# Substitutions in a nanobody against a Legionellaceae acyl carrier protein

The target is an acyl carrier protein from Legionellaceae, one of a family of small proteins that hold growing acyl chains during biosynthesis. The site in question combines a helical surface, bearing both hydrophobic and acidic side chains, with a neighbouring loop rich in charged residues.

Target sequence: MEQTVEHRVIHLIARTQKIAPEGIDLDQSIDQVVPSSLDLVNFFFDLEDEFDLDIRNDIGKEKTIREITIDIKELIAKKTKYKRSCTL

The binder is a nanobody (VHH) of 125 residues.

Starting sequence: QVQLVESGGGLVQAGGSLRLSCAASGSPLSIYDVGWYRQAPGKQRELVAAITTGGSTTYADSVKGRFTISRGNAKNTVYLQMNSLSVEDTAVYYCAAFRDAKSPDTPQFILELYWGQGTQVTVSS

Folding the sequences together gives this model.
């Protein structure tokens, strides 16, 4: 069964921070659930691997998990649209 | 604002040692936490070692006791001393510098993050 972007992000956080996924709220800021700057850098690597993205910009620490999922969805959609446009 | 250049990689026999350098320009590296990461072919990039601005260090379990991260602030450089190398240490090694900063356009905090280009380490048996 296909899983939503939200579900996949929540489970990445839960796995890396060793907390229950049910305890993660989409309206929490990322620095509330991943408070270590080192862990946050590593978390964004995990996102890159999970979604096959290139995320090398500065990290908005006060972004909510919801905002991050929206950014991921936009990057996925942009990547898919660009690939279709370049197909001959 | 800060540019990072890794050096010191190369070919080394198993059991040997290398010292990697991460030289910074544009800003003092002393205001950044610094991490060394590595990526072997077909594997995820993984943390190897990190050093905070306060000098606290963290190591991956696979390198504890063999690798040492240190700062040379007078040379604006962070080092990774790698001893007792094995073929499993073969990877491209990257340094990263990061710190808390305030966004110039909004009243929100960000984590500034800069990467070097990487240096290849190859351990032969």
């Amino acid at each position: 069964m296909e899983q939503t972007v939200e579900h996949r992000v929540i489970h990445l956080i839960a796995r890396t921070q060793k907390i229950a996924p049910e305890g993660i709220d989409l309206d929490q800021s990322i620095d509330q659930v991943v408070p270590s700057s080192l862990d946050l850098v590593n978390f964004f690597f995990d996102l890159e691997d999970e979604f096959d993205l290139d995320i090398r910009n500065d990290i908005g620490k006060e972004k909510t998990i919801r905002e991050i999922t929206i950014d991921i969805k936009e990057l996925i959609a942009k990547k898919t649209k660009y690939k279709r446009s370049c197909t001959l | 604002q800060v540019q990072l250049v890794e050096s010191g990689g190369g070919l080394v026999q198993a059991g040997g040692s290398l010292r990697l350098s991460c030289a910074a320009s544009g800003s003092p590296l002393s205001i950044y936490d610094v991490g060394w990461y590595r990526q072997a072919p077909g594997k995820q990039r993984e943390l190897v070692a990190a050093i905070t601005t306060g000098g606290s260090t963290t190591y991956a379990d696979s390198v504890k006791g063999r690798f040492t991260i240190s700062r040379g602030n007078a040379k604006n450089t962070v080092y990774l001393q790698m001893n007792s190398l094995s073929v499993e240490d073969t990877a491209v090694y990257y340094c990263a510098a990061f710190r808390d900063a305030k966004s110039p356009d909004t009243p929100q905090f960000i984590l500034e993050l800069y990467w070097g280009q990487g240096t290849q380490v190859t351990v032969s048996s």

Residues are numbered sequentially along each chain, without an antibody numbering scheme. Every structure and every change in binding described here is computed, and none is measured. Each step alters the running best, which at first is the starting design.

## Step 1: L113I

Q: Binder L113 lies in CDR3. Its contacts are unknown, because the starting design cannot be placed reliably on the target. Could L113I cost the binder some of its grip?

A: No, the predicted grip stays about as before. Isoleucine keeps the size and hydrophobicity of leucine, which may be why so little changes. The placement remains uncertain, and L113 is kept.

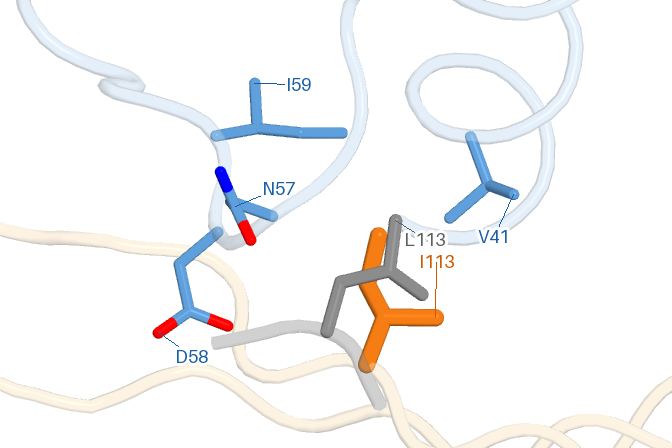
L113I, with the old side chain in gray, the new one in orange, and target V41, N57, D58 and I59 in blue. These views use one predicted model apiece and draw its polar contacts as dashes; the text counts only contacts that most of the models share.

## Step 2: T58R, F109W and L111R

Q: Binder T58 is in CDR2, and F109 and L111 are in CDR3, all without known partners. Does binding survive T58R, F109W and L111R intact?

A: No, it is predicted to weaken. Two positive charges and a larger ring arrive together, and there is no dependable structure to show which matters. All three are discarded.

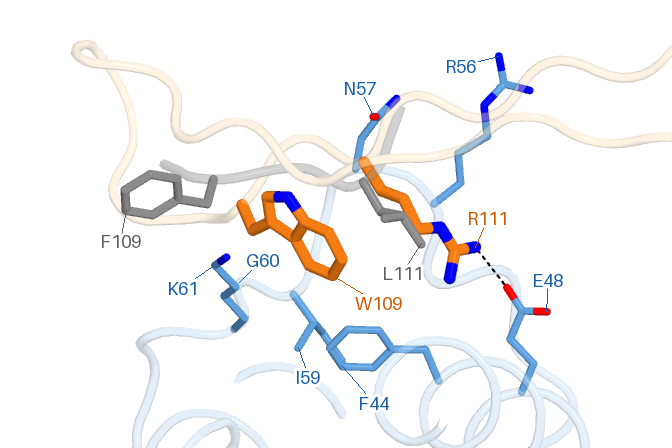
L111R and F109W near target F44, E48, I59 and K61, with the old binder laid onto the new pose.

## Step 3: T58N

Q: Here the binder's CDR2 threonine, whose contacts are unresolved, changes alone. What effect does T58N have on affinity for the target?

A: There is no discernible effect on computed affinity. One small polar residue seems to serve as well as another, though the docking is still unsettled. T58 stays.

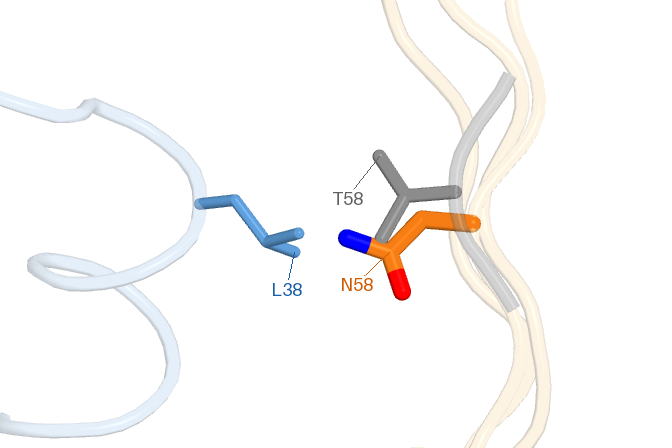
The binder's T58N substitution, shown with target L38.

## Step 4: L111H

Q: L111H puts a polar ring in place of a CDR3 leucine with no established contacts. Does this variant bind the target more tightly than the running best?

A: No, modelled binding is weaker, and the leucine is retained. The position may prefer an aliphatic side chain, but the complex is too uncertain to confirm that.

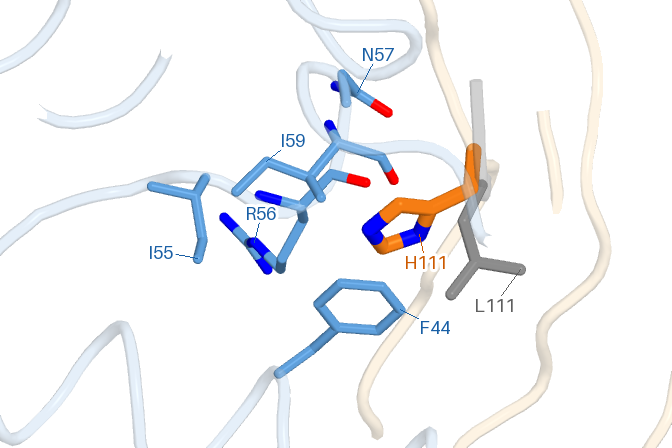
L111H near target F44, I55, R56, N57 and I59, with the old binder superposed on the new pose.

## Step 5: P107L, L111N and E112I

Q: Binder P107, L111 and E112 all belong to CDR3, and none has an assigned partner. Do P107L, L111N and E112I together strengthen binding?

A: No, predicted binding gets weaker, so the set is dropped. The loop gives up a rigid proline, a leucine and a negative charge at once. Without a trustworthy pose, the cause remains open.

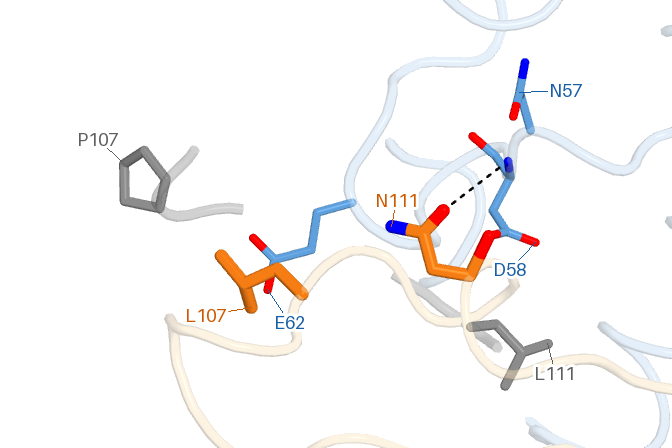
L111N and P107L near target N57, D58 and E62, with the old binder overlaid on the new pose.

## Step 6: L111W

Q: Tryptophan offers much more hydrophobic surface than binder L111, whose surroundings remain undefined. Can the L111W variant out-bind the running best?

A: No, it falls short in the prediction and is set aside. No contacts can be trusted, but since histidine also loses here, leucine's shape may matter as well as its hydrophobicity.

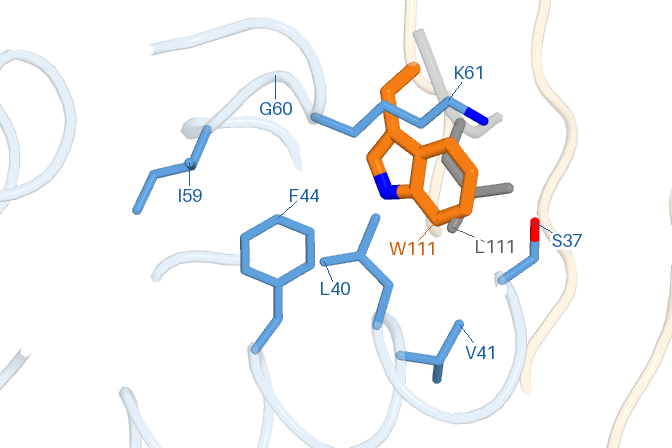
L111W with target S37, L40, V41, F44, I59 and K61.

## Step 7: F98S

Q: Binder F98 sits near the start of CDR3, and what it touches is unclear. Could F98S cost the binder some of its grip on the target?

A: Yes, the computed grip loosens, and serine is rejected. Removing the ring plausibly takes away useful packing surface, although there is no firm placement to check this against.

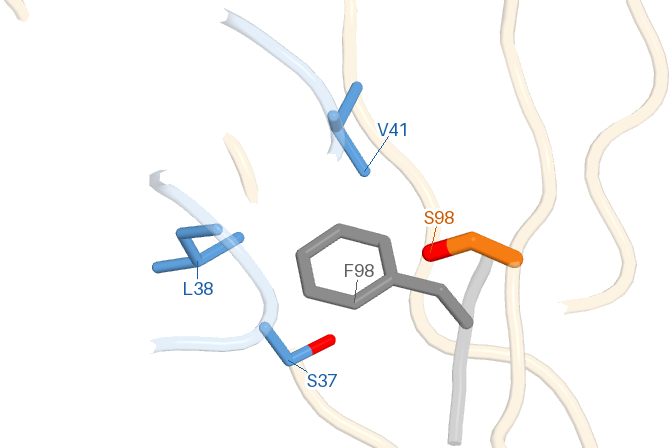
F98S with target S37, L38 and V41.

## Step 8: D100I, E112H and L113V

Q: These substitutions remove two acidic side chains from CDR3 and shorten a hydrophobic one, all at positions with undetermined contacts. Does binding survive D100I, E112H and L113V intact?

A: No, it weakens in the model. The pose stays doubtful, and the loss cannot be assigned to any one substitution. The starting design remains the running best.

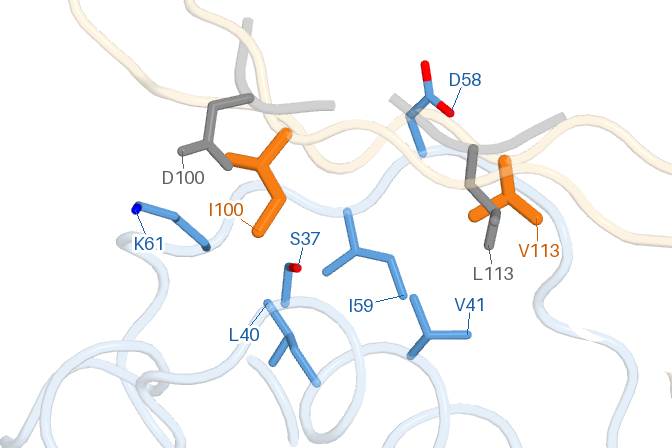
L113V and D100I with target S37, L40, V41, D58, I59 and K61.

## Step 9: F98M

Q: Methionine is hydrophobic like binder F98, whose partners are unknown, but it is flexible and has no ring. How does F98M affect affinity?

A: Predicted affinity decreases, and methionine is not kept. Again the binder has no reliable position. Taken with the serine result, this suggests that residue 98 needs bulk or a flat face as well as hydrophobicity.

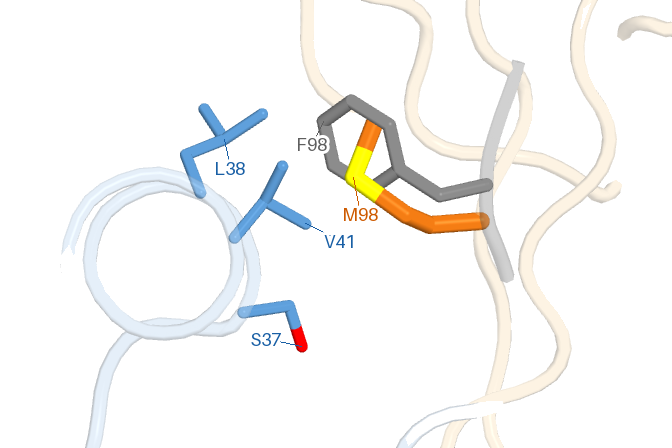
F98M beside target S37, L38 and V41.

## Step 10: F98W

Q: F98W exchanges the same unplaced phenyl ring for a larger indole. Does this variant bind the target more tightly than the running best?

A: Yes, it is predicted to bind far more tightly. The binder now takes a well-defined pose, with W98 resting against target L38 and V41. The broad indole probably covers this hydrophobic part of the helical surface more fully than the smaller side chains can. The F98W variant becomes the running best.

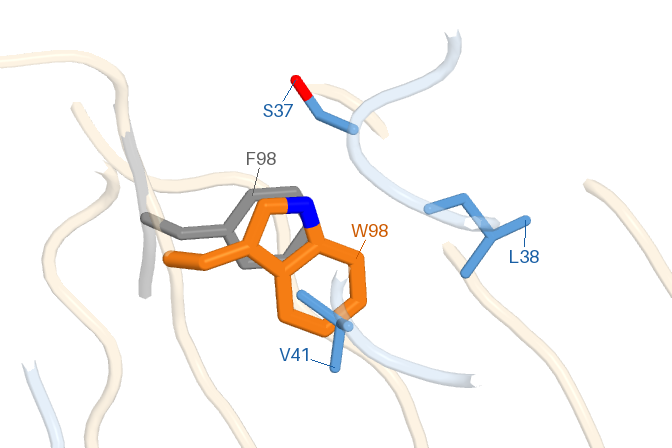
F98W beside target S37, L38 and V41.

## Step 11: W98Q

Q: Binder W98 lies against target L38 and V41. Does replacing it with glutamine, W98Q, strengthen binding?

A: No, computed binding gets far weaker, and the pose becomes uncertain again. Glutamine can donate a hydrogen bond, as tryptophan can, but lacks its wide nonpolar face. Every variant at this position fits a need for a large aromatic surface, and W98 stays.

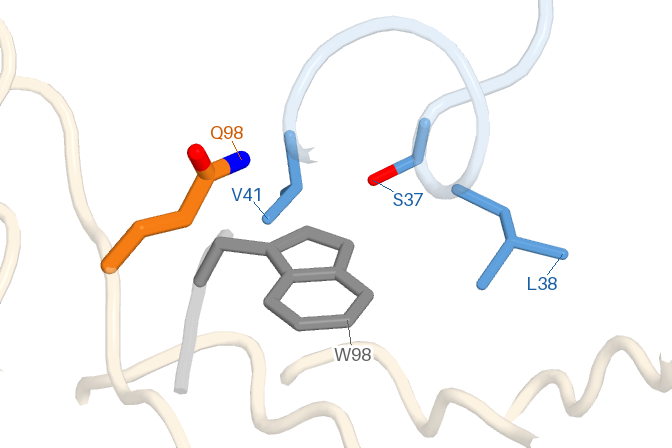
W98Q with target S37, L38 and V41.

## Step 12: F109P, L111F and E112N

Q: Binder F109 and L111 form backbone-to-backbone hydrogen bonds with target K61 and I59, respectively. L111 also nestles against target L40, I59 and K61, while binder E112 only grazes target N57 and D58. Can the variant with F109P, L111F and E112N out-bind the running best?

A: No, it is predicted to fall far short and is discarded. Binder P109 now meets target N57, F111 lies against target V41, F44 and K61, and N112 has no lasting contact. Binder W98 gains a hydrogen bond to target S37, but both backbone bonds to the target loop are gone. Their loss is a likely cause. Proline has no backbone NH and phenylalanine may displace the strand, though this step cannot separate the three substitutions.

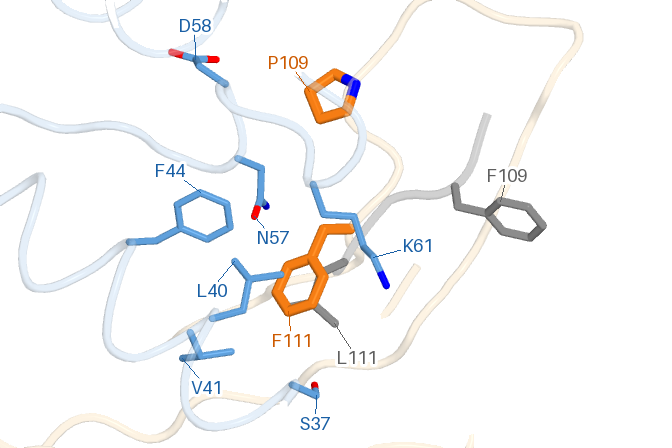
L111F and F109P with target L40, V41, F44, N57 and K61.

## Step 13: Y114E

Q: Binder Y114, at the end of CDR3, just brushes target N57. Could Y114E cost the binder some of its grip?

A: No, the modelled grip is about the same. E114 makes no consistent contact with the target, while binder L111 picks up contact with target S37. Tolerance of so different a side chain suggests that position 114 is peripheral. The running best keeps its tyrosine.

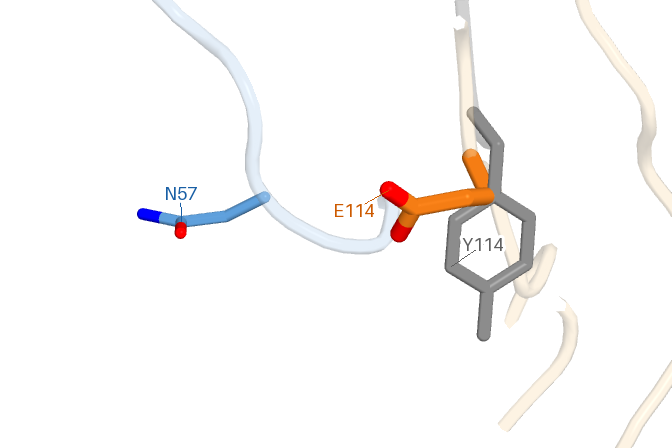
Y114E with target N57.

## Step 14: I110D

Q: Binder I110 lies between the two CDR3 residues that pair with the target's backbone, and it leans on target D58. Does binding survive I110D intact?

A: No, predicted binding weakens sharply, and the binder can no longer be placed with confidence. Aspartate removes nonpolar surface and would bring a negative charge close to target D58. Either effect could unsettle the backbone pairing on both sides. I110 is retained.

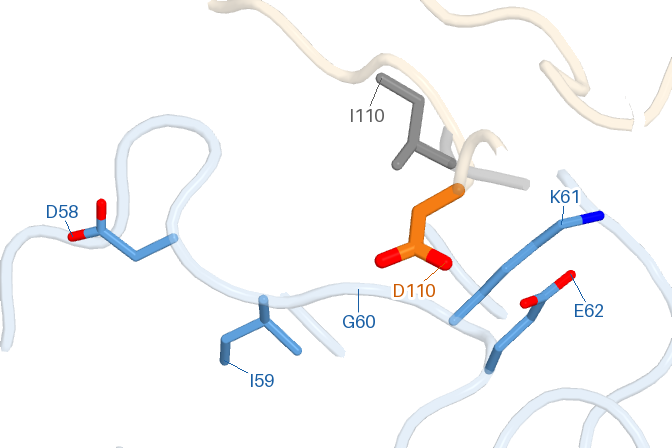
I110D with the target loop from D58 to E62.

## Step 15: L113R

Q: Binder L113 contacts target V41, F45 and N57, and has a backbone hydrogen bond to that asparagine. What does L113R do to affinity?

A: Computed affinity increases. R113 still lies against target V41 and F45 and adds a salt bridge with target E48, while the N57 contacts disappear. Elsewhere, binder L111 gains contact with target V41, and binder A50 loses contact with target L38. Arginine probably suits this spot because its aliphatic stem covers the hydrophobic patch while its tip reaches an acid at the edge, which neither leucine nor isoleucine can pair with. L113R is carried forward alongside F98W.

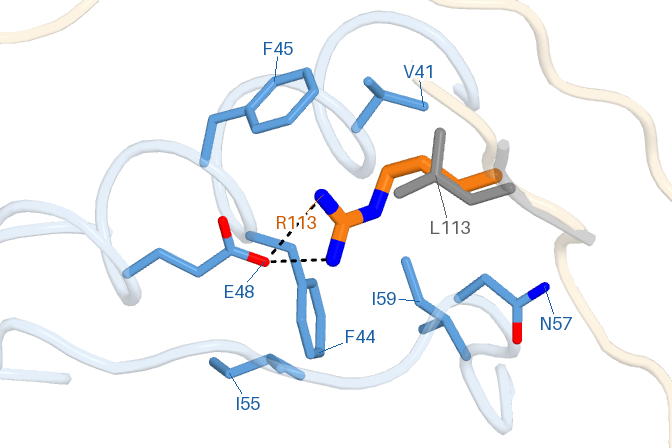
L113R with target V41, F44, F45, E48, I55 and N57.

## Step 16: E112D

Q: Binder E112 makes only glancing contact with target D58. E112D keeps the charge and shortens the side chain by one methylene group. Does this variant bind more tightly than the running best?

A: No, binding is predicted to be far weaker, so E112 stays. D112 merely skims target N57, which does not explain the loss. Farther away, binder framework residue R45 loses its salt bridge with target E48 and its backbone hydrogen bond to target D49. Binder D100 trades a hydrogen bond to target S37 for contact with target K61, and binder L111 and R113 both come against target F44. Aspartate may alter the conformation of CDR3 and so shift the whole interface.

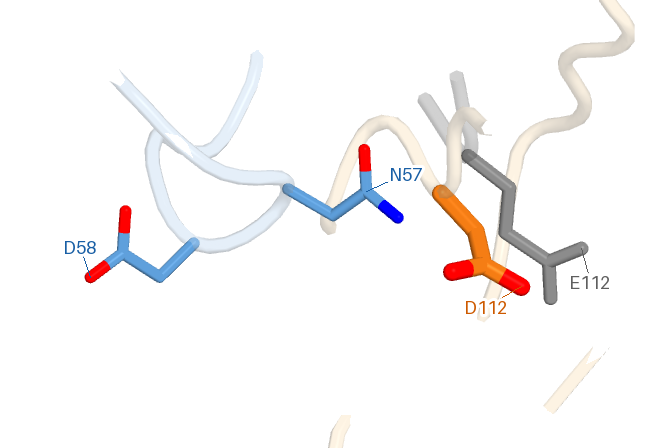
E112D with target N57 and D58.

## Step 17: P107G, Q108R and F109D

Q: In CDR3, binder P107 and Q108 scarcely reach target E62. Binder F109 rests on target K61 and pairs with its backbone. Do P107G, Q108R and F109D together strengthen binding?

A: Yes, they strengthen predicted binding, and all three join the running best. G107 has no stable target contact, while R108 lies against target E62 and forms a salt bridge with it. D109 keeps both interactions with target K61 and adds a backbone hydrogen bond to target E62, although its charge sits close to the target's acidic D31 and E62. Binder framework residue W115 also gains contact with target E48 and a backbone hydrogen bond to target R56.

The new interactions plausibly outweigh the repulsion, but no single substitution can take the credit. The result does show that the backbone pairing at position 109 can persist without an aromatic side chain.

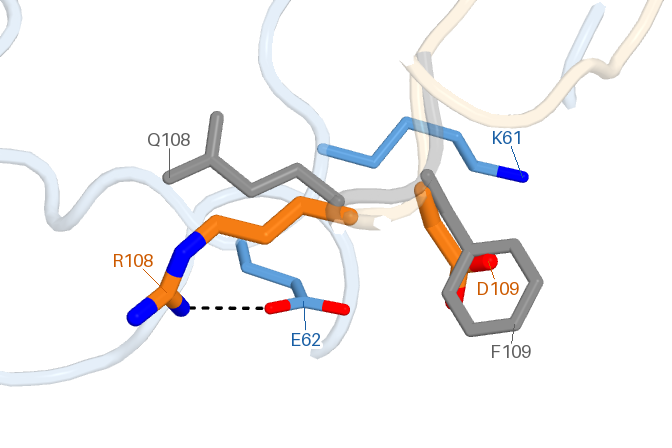
F109D and Q108R with target K61 and E62.

## Step 18: L111Y

Q: Binder L111 fits among target L40, V41, I59 and K61, and shares a backbone hydrogen bond with I59. Can the L111Y variant out-bind the running best?

A: No, it falls far short in the prediction, and leucine stays. Y111 touches target S37, L40, V41, F44 and K61, but loses both the packing and the backbone bond with target I59. Binder R113 gains contact with target F44 and hydrogen bonds to target R56 and N57, while binder R45 loses its hold on target F45, E48 and D49. The ring probably cannot fit without moving the binder, a reading consistent with the histidine and tryptophan results at this position.

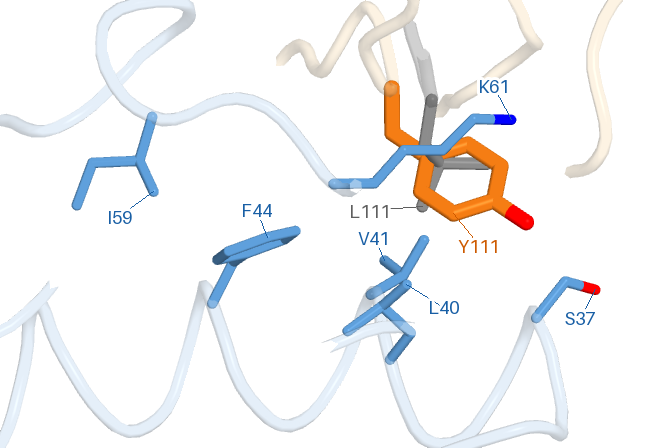
L111Y with target S37, L40, V41, F44, I59 and K61.

## The resulting design: F98W, P107G, Q108R, F109D and L113R

The best design overall comes from step 17. Its interface is modelled with confidence, and it is predicted to bind far better than the starting design.

Final sequence: QVQLVESGGGLVQAGGSLRLSCAASGSPLSIYDVGWYRQAPGKQRELVAAITTGGSTTYADSVKGRFTISRGNAKNTVYLQMNSLSVEDTAVYYCAAWRDAKSPDTGRDILERYWGQGTQVTVSS

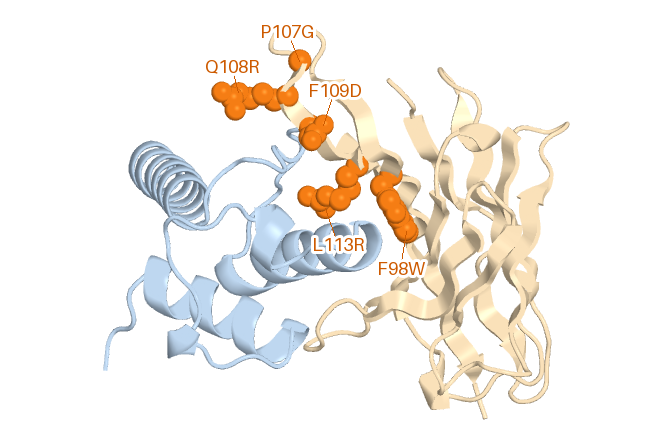
The whole final complex, with the target in pale blue, the binder in pale orange, and the side chains that differ from the start as orange spheres.

## What this target wants from a binder

On the helical surface, the predictions favor hydrophobic side chains of particular shapes. Binder position 98 does best with tryptophan over target L38 and V41, and position 111 with leucine between target L40, V41 and the loop. Arginine at 113 combines packing on target V41 and F45 with a salt bridge to target E48. Binder framework residues Y37, R45, L47 and W115 complete this face in the model, although no step varies them.

Along the target loop, the predictions favor backbone pairing from binder positions 109 and 111 to target K61 and I59, with isoleucine at 110 between them. Binder G107, R108 and D109 are favored as a group, with the arginine meeting target E62. Binder D100 adds modelled links to target S37 and K61.

The substitutions to avoid, on these predictions, are smaller or polar side chains at binder position 98, rings at 111, aspartate at 110 and probably proline at 109. Glutamate is best kept at 112, where even a conservative change to a residue that hardly meets the target carries a large predicted cost.